Scientist: The surface this nanobody covers is a patch of helices and neighbouring loops on the preprotein translocase SecA from Actinomycetes, possibly just one domain of the protein.

The target sequence is: MRDPEKNHLRWVMDHPEEKLLDALARLHAAGTSSLGEGTRLVGSFRAHGLVVPVWDLPSGMGADDVAKPAAAFAERLATALATDAPLTPEERRARGGLTNRQVTLS

The starting nanobody is: DVQLQASGGGSVQAGGSLRLSCVASQNLPPGSVLGWYRQVPGSQRERVALIYLDRTQYAGSVEGRFTISRDNAKNSIYLQMNNLKPEDSAVYYCRAVTYSIYWGQGTQVTVSS

Structure prediction before any mutation:
Amino acid sequence: MRDPEKNHLRWVMDHPEEKLLDALARLHAAGTSSLGEGTRLVGSFRAHGLVVPVWDLPSGMGADDVAKPAAAFAERLATALATDAPLTPEERRARGGLTNRQVTLS
Amino acid sequence: DVQLQASGGGSVQAGGSLRLSCVASQNLPPGSVLGWYRQVPGSQRERVALIYLDRTQYAGSVEGRFTISRDNAKNSIYLQMNNLKPEDSAVYYCRAVTYSIYWGQGTQVTVSS
Repeated sequence: MRDPEKNHLRWVMDHPEEKLLDALARLHAAGTSSLGEGTRLVGSFRAHGLVVPVWDLPSGMGADDVAKPAAAFAERLATALATDAPLTPEERRARGGLTNRQVTLS
Repeated sequence: DVQLQASGGGSVQAGGSLRLSCVASQNLPPGSVLGWYRQVPGSQRERVALIYLDRTQYAGSVEGRFTISRDNAKNSIYLQMNNLKPEDSAVYYCRAVTYSIYWGQGTQVTVSS
């Protein structure tokens, strides 16, 4: 682990902001937004025009510990990105939560 | 740990039908990506069908002939295969993407001319 005291995972994703936020919202509303047991999607921030989702990780867990759950998440995300339907009310609420939360890496 | 048990394979003449079943050892979350894959010796596994919430996707070679479905009460995923062709012969695997990726053991499908 590069930073064993860090409690967050940041994942830079190269997707259009609106599509990515919609897909994250679908996963969150479906209860499948985490990177495995003990982790939690807590929000996102913008960096260089990209949306960067952020997960809370248990103490002592690093990027290597989530590699397999991240691969599974990437597949769920790809499926959600391909969804054309309008957001449901629950998905819209989840999207609001993702964009209204401020996440820092202190 | 989710265990997947695939069944329903067998031998059939071209034009025939088979229904594959895959039973999970525990409930699969509604947002799981569930699918069927197949493999012939010497090739990579190829995606045949996928179901996610109310959406299905199929490989072009099976579209219109195969139907994926799920039964949440039975923790089961199905593949109805109609109008089978010899090129559909393969070992078929079910797959579930929850918080991890799980594979079932294969079930052989053999379609004779």

How should I read the results?

Colleague: All the structures and binding effects are computed, and none is measured. Numbering is sequential along each chain, with no antibody scheme. Each trial mutates the current lead, initially the starting nanobody, and is compared with it.

Scientist: The first trial is G31N, in the binder's CDR1. What happens?

Colleague: The modelled interface deteriorates. The glycine only grazes the target's A30, T32 and R76, and with asparagine the binder cannot be placed reliably. Glycine needs little room and allows unusual backbone angles, either of which may matter here.

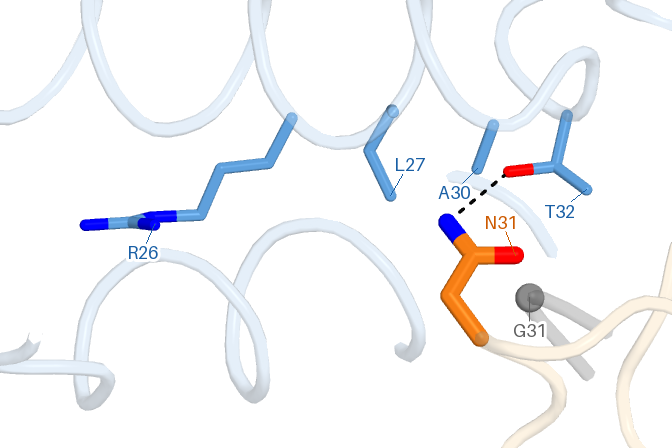
Binder mutation G31N near target R26, L27, A30 and T32, with the old side chain gray, the new one orange and target residues blue. The close-ups each come from a single predicted structure, whose polar contacts are dashed; a bond that most other predictions lack is treated as absent in the text.

Scientist: What about V97S, in CDR3?

Colleague: It causes the modelled interface to deteriorate. Valine rests against A72 and E75 on a target helix, while the serine variant has no dependable position. Serine is smaller and polar, so it probably covers that surface poorly.

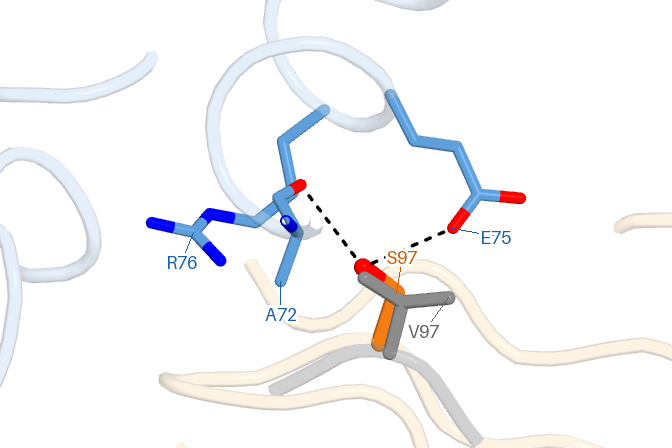
Binder mutation V97S beside target A72, E75 and R76.

Scientist: And R95T, in the same loop?

Colleague: The modelled interface deteriorates, so the starting design remains the current lead. The arginine forms a salt bridge with the target's E75, and with threonine the binding arrangement becomes uncertain. A short, neutral side chain presumably cannot replace that long reach and positive charge.

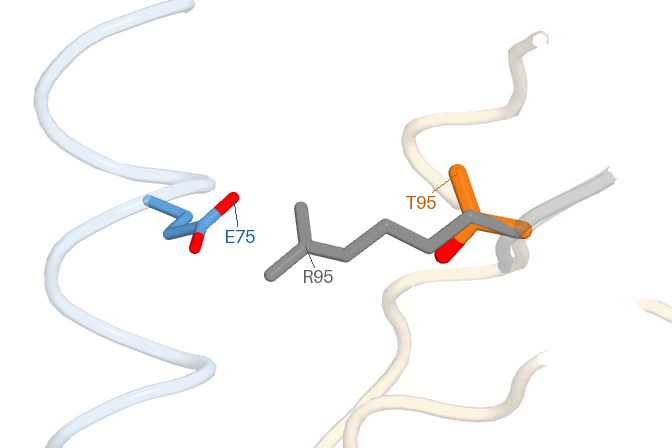
Binder mutation R95T near target E75, with the variant laid onto the earlier design's pose.

Scientist: What does Y52F do in CDR2?

Colleague: The modelled interface improves greatly, and this becomes the current lead. Tyrosine lies against the target's T79, whereas phenylalanine also reaches L27 and A80. Removing the hydroxyl seems to let the ring settle into a largely nonpolar patch, where burying a polar group would be costly.

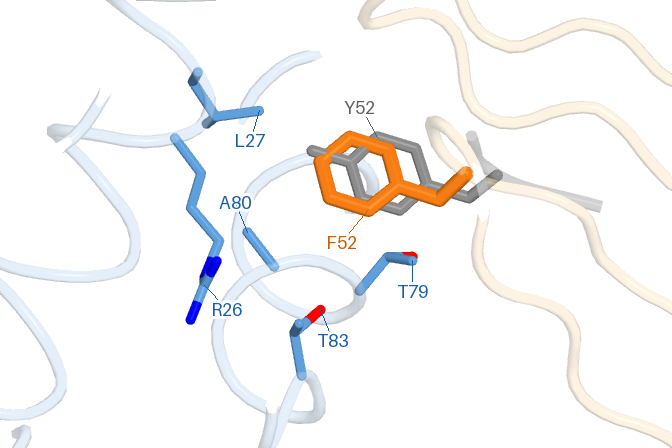
Binder mutation Y52F among target R26, L27, T79, A80 and T83.

Scientist: Next come T98W and S100D together, both in CDR3.

Colleague: With this pair the modelled interface improves, and both carry forward. Tryptophan keeps threonine's backbone hydrogen bond to the target's R76. Serine only brushes the target's A72, while aspartate lies against its K68, where a negative charge may help, although no salt bridge appears. The binder's Y99 also gains contact with target E37, losing target T32 and S34 and its hydrogen bond to the backbone of target G31. Neither mutation can be credited alone.

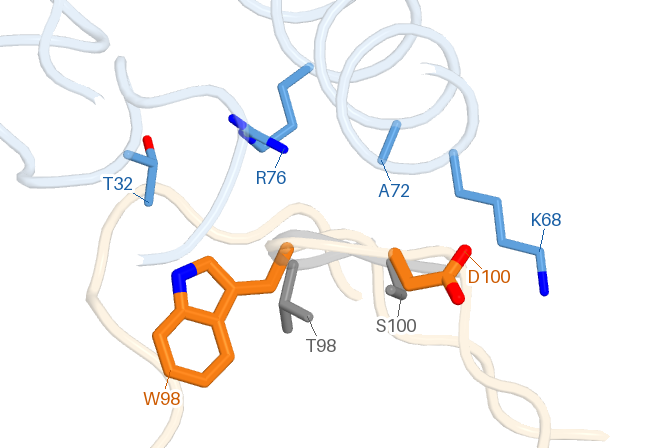
Binder mutations T98W and S100D with target T32, K68, A72 and R76.

Scientist: How does the current lead take G31N with R95P?

Colleague: The modelled interface deteriorates sharply, and no trustworthy complex emerges. In the current lead, the binder's G31 makes a backbone hydrogen bond to target T32, and its R95 pairs with target E75. Proline removes the charge and constrains the backbone. Both positions have already proved sensitive separately, so either mutation could be responsible.

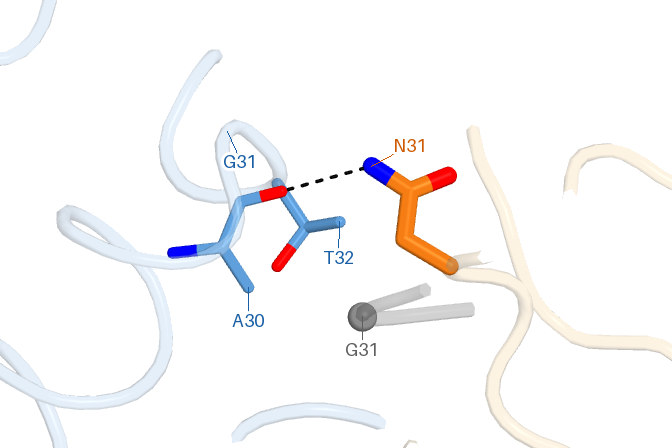
Binder mutation G31N beside target A30, G31 and T32.

Scientist: What comes of Q57T, in CDR2?

Colleague: The modelled interface is essentially unchanged, and the current lead stays. Neither glutamine nor threonine touches the target consistently, which may explain the indifference. The binder's R55 comes close to the target's R26, also positive, without an evident net effect.

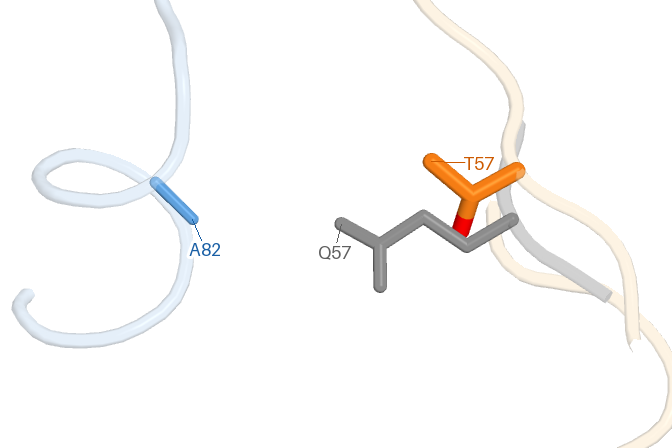
Binder mutation Q57T near target A82.

Scientist: Suppose the binder takes V97E?

Colleague: A large deterioration of the modelled interface follows. Valine now lies against the target's A72, E75 and R76, but the glutamate variant has no convincing placement. Although R76 might seem a partner for it, the charge would also sit near E75 and over an alanine. Taken with the serine result, this suggests the site prefers a nonpolar side chain.

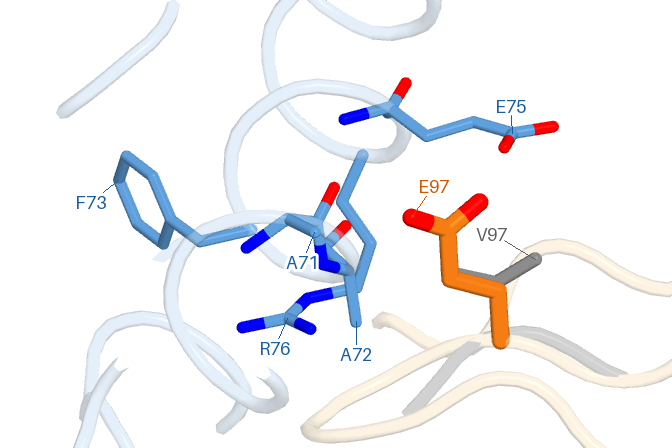
Binder mutation V97E by target A71, A72, F73, E75 and R76, with the variant laid onto the earlier design's pose.

Scientist: And G31D combined with R95P?

Colleague: Here the modelled interface deteriorates severely, leaving the binder's position unresolved. The mutations replace the glycine that hydrogen-bonds to target T32 and the arginine that pairs with target E75. Aspartate does no evident good in place of asparagine, though the proline could mask any difference.

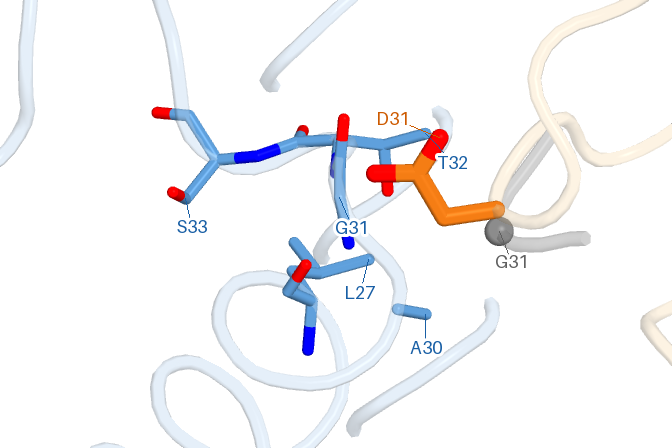
Binder mutation G31D near target L27, A30, G31, T32 and S33, with the variant laid onto the earlier design's pose.

Scientist: What is the result of S32T, in the binder's CDR1?

Colleague: The modelled interface improves, making this the current lead. Serine lightly touches the target's T32 and R76, and threonine only the former, while the binder's R55 moves near the like-charged target R26. These contacts don't explain the gain. Threonine's branched side chain might steady the loop, but that is conjecture.

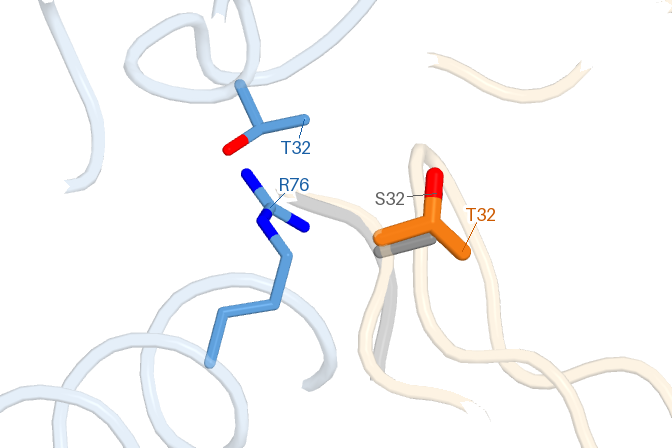
Binder mutation S32T beside target T32 and R76.

Scientist: Now take F52N with R55Q, both in CDR2.

Colleague: Together they make the modelled interface deteriorate substantially. Asparagine keeps target T79 but loses phenylalanine's contacts with L27 and A80. Glutamine still touches target T83 and removes the positive charge near R26, while the binder's G31 loses its hydrogen bond to target T32. Losing the ring likely outweighs any relief from repulsion, although the mutations aren't separated here.

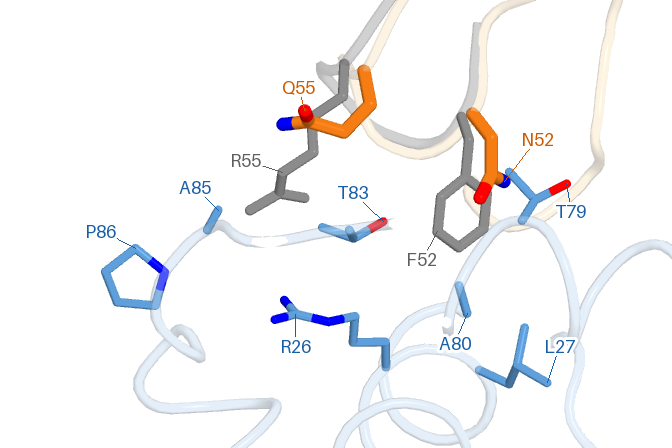
Binder mutations F52N and R55Q among target R26, L27, T79, A80, T83, A85 and P86.

Scientist: What about F52I alone?

Colleague: The modelled interface deteriorates greatly. Isoleucine, too, holds target T79 but misses L27 and A80. The binder's G31 loses its hydrogen bond to target T32, and its R55 leaves target R26. Being hydrophobic is apparently insufficient, and the patch seems to need the reach and flat shape of a phenyl ring.

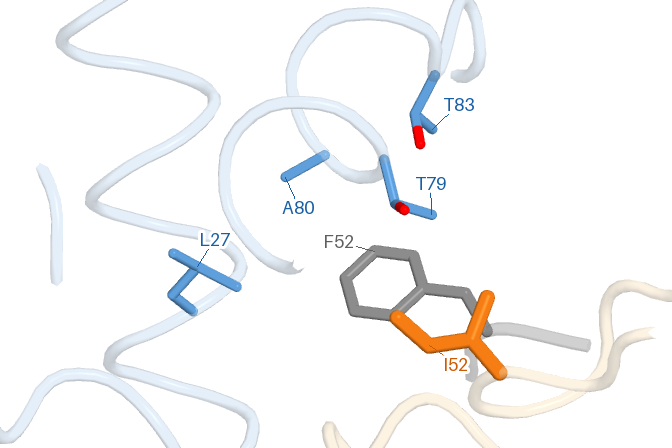
Binder mutation F52I with target L27, T79, A80 and T83.

Scientist: Back in CDR3, how do Y99D and I101L fare?

Colleague: The modelled interface shows a steep deterioration. Tyrosine lies on the target loop at G36 and E37, whereas aspartate merely skims target K68, P69, A72 and R76. Leucine keeps isoleucine's contact with target A72 and adds E75. Elsewhere, the binder's F52 gains target R26, and its R55 forms a salt bridge with target E91. However, the binder's P29 leaves target T32, and its G31 loses the backbone hydrogen bonds it now makes to target A30 and T32. Those gains apparently cannot offset a looser hold on the target's loops.

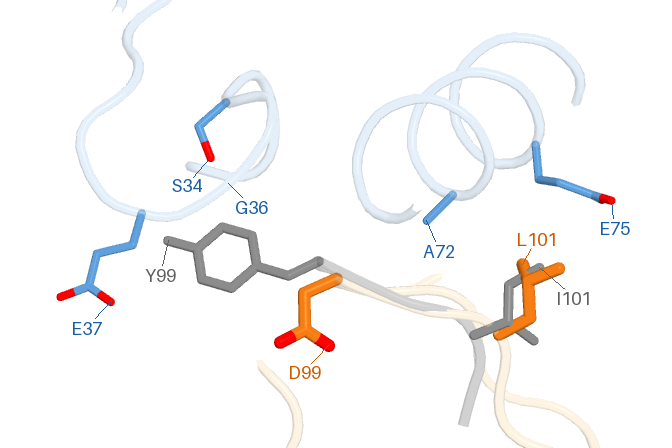
Binder mutations Y99D and I101L with target S34, G36, E37, A72 and E75.

Scientist: What if G31F is paired with Y99H?

Colleague: The modelled interface deteriorates heavily, with no reliable fit to inspect. Phenylalanine may crowd the spot where glycine bonds to target A30 and T32, and histidine offers a smaller, more polar ring than the tyrosine on target G36 and E37. Either could contribute.

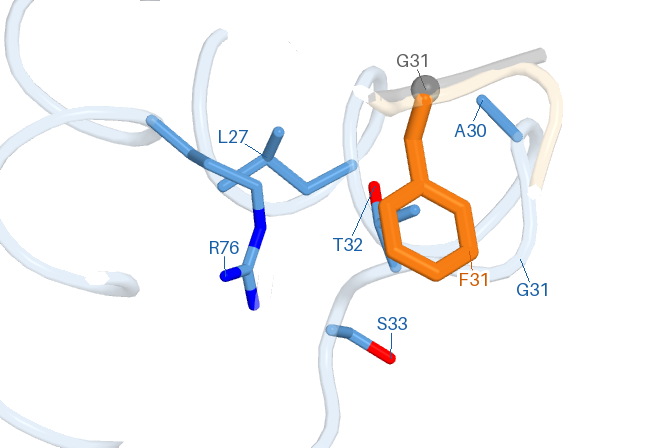
Binder mutation G31F near target L27, A30, G31, T32, S33 and R76, with the variant laid onto the earlier design's pose.

Scientist: And V97L with Y99T?

Colleague: That combination brings a major deterioration of the modelled interface. Leucine preserves valine's contacts with target A72, E75 and R76, and the binder's R55 gains target A85. Threonine, though, gives up tyrosine's hold on target G36 and E37 and only brushes K68, P69, A72 and R76. The resemblance to aspartate points toward the lost tyrosine, without clearing leucine.

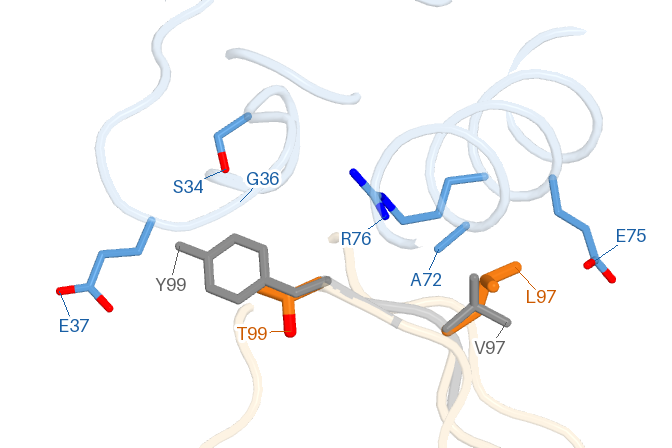
Binder mutations Y99T and V97L with target S34, G36, E37, A72, E75 and R76.

Scientist: What happens with G31S and R95H?

Colleague: The modelled interface deteriorates by a wide margin. Serine touches target A30 and T32 but lacks glycine's backbone hydrogen bonds. Histidine contacts and hydrogen-bonds to target E75, replacing the salt bridge. The binder's R55 gains a salt bridge to target E91, and its Q57 and Y99 gain hydrogen bonds to the target's T79 backbone and S34, respectively. Meanwhile, binder P29, F52 and Y99 lose target T32, A80 and E37, in that order. The new polar contacts seem a poor exchange for the original fit.

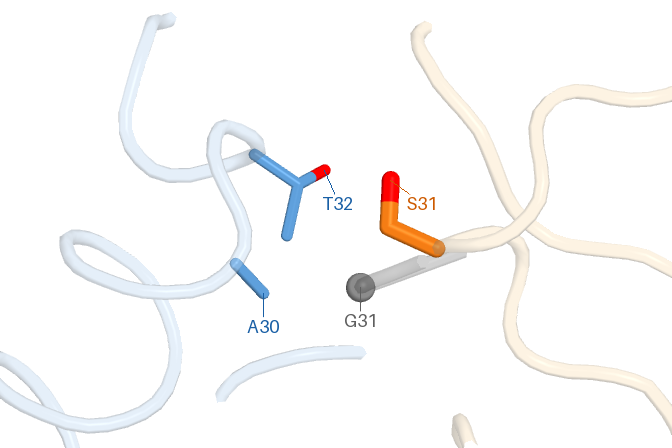
Binder mutation G31S beside target A30 and T32.

Scientist: How about P30S, in CDR1?

Colleague: It leaves the modelled interface much as it is, and the current lead stays. Proline and serine both just graze the target's A30, so this side chain probably contributes little.

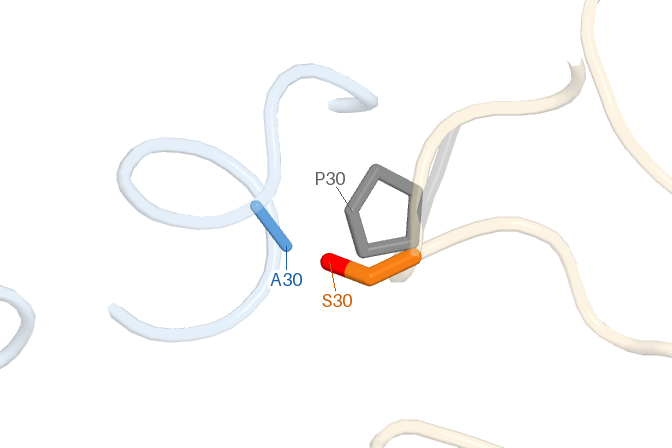
Binder mutation P30S near target A30.

Scientist: And L53F, in CDR2?

Colleague: The modelled interface deteriorates considerably. Leucine only skims target A30 and E91, while phenylalanine presses against A30. The binder's G31 loses its hydrogen bonds to target A30 and T32, and its Y99 loses target E37. The larger ring may be wedging the neighbouring loops away.

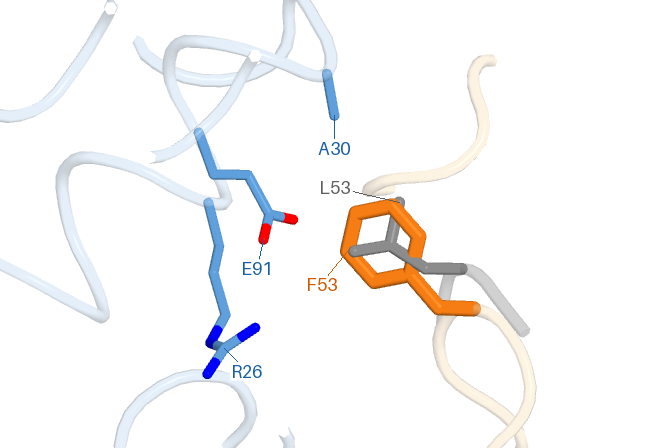
Binder mutation L53F with target R26, A30 and E91.

Scientist: What do G31L and D100N do?

Colleague: They make the modelled interface deteriorate drastically, and the complex can no longer be placed with confidence. Leucine adds bulk where glycine bonds to target A30 and T32, and asparagine removes the negative charge beside target K68. The glycine's history makes leucine a suspect, but asparagine's share is unknown.

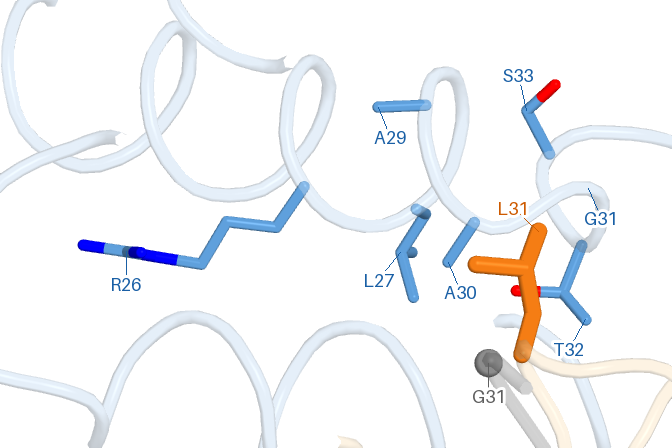
Binder mutation G31L near target R26, L27, A29, A30, G31, T32 and S33, with the variant laid onto the earlier design's pose.

Scientist: Which design is best overall?

Colleague: The one carrying S32T, Y52F, T98W and S100D. Its modelled interface is confidently predicted and greatly improved over the start.

Its sequence is: DVQLQASGGGSVQAGGSLRLSCVASQNLPPGTVLGWYRQVPGSQRERVALIFLDRTQYAGSVEGRFTISRDNAKNSIYLQMNNLKPEDSAVYYCRAVWYDIYWGQGTQVTVSS

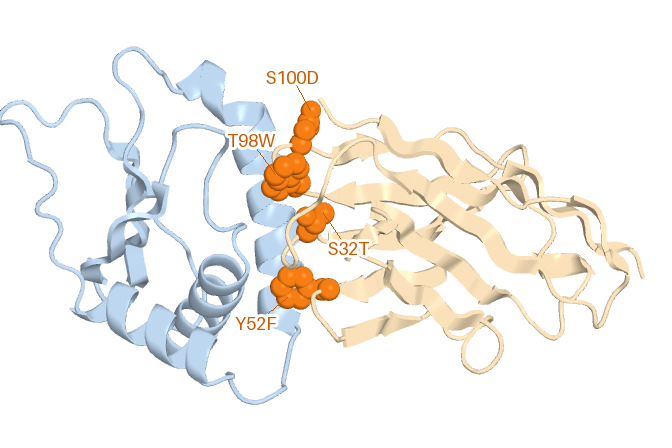
The whole final complex, with the target pale blue, the binder pale orange and the side chains that differ from the start as orange spheres.

Scientist: So what does this target want from a binder?

Colleague: The predictions favor phenylalanine at binder position 52, against target L27, T79 and A80. Along the target helix from A72 to T79, they favor arginine at binder position 95 to pair with E75 and a nonpolar valine at 97, with the binder's V33 and I101 lying alongside. By the target's loops, they favor glycine at binder position 31, its backbone bonded to A30 and T32, and probably tyrosine at 99, over G36 and E37. The binder's W98 and D100 are supported only as a pair, and its T32 helps for unclear reasons, while positions 30 and 57 tolerate the replacements tried.

The predictions argue against adding a side chain at binder position 31, putting a hydroxyl on the ring at 52 or removing that ring, adding bulk at 53, losing the charge at 95, making 97 polar or, less certainly, shrinking 99. New contacts elsewhere are not expected to repay the loss of that central fit.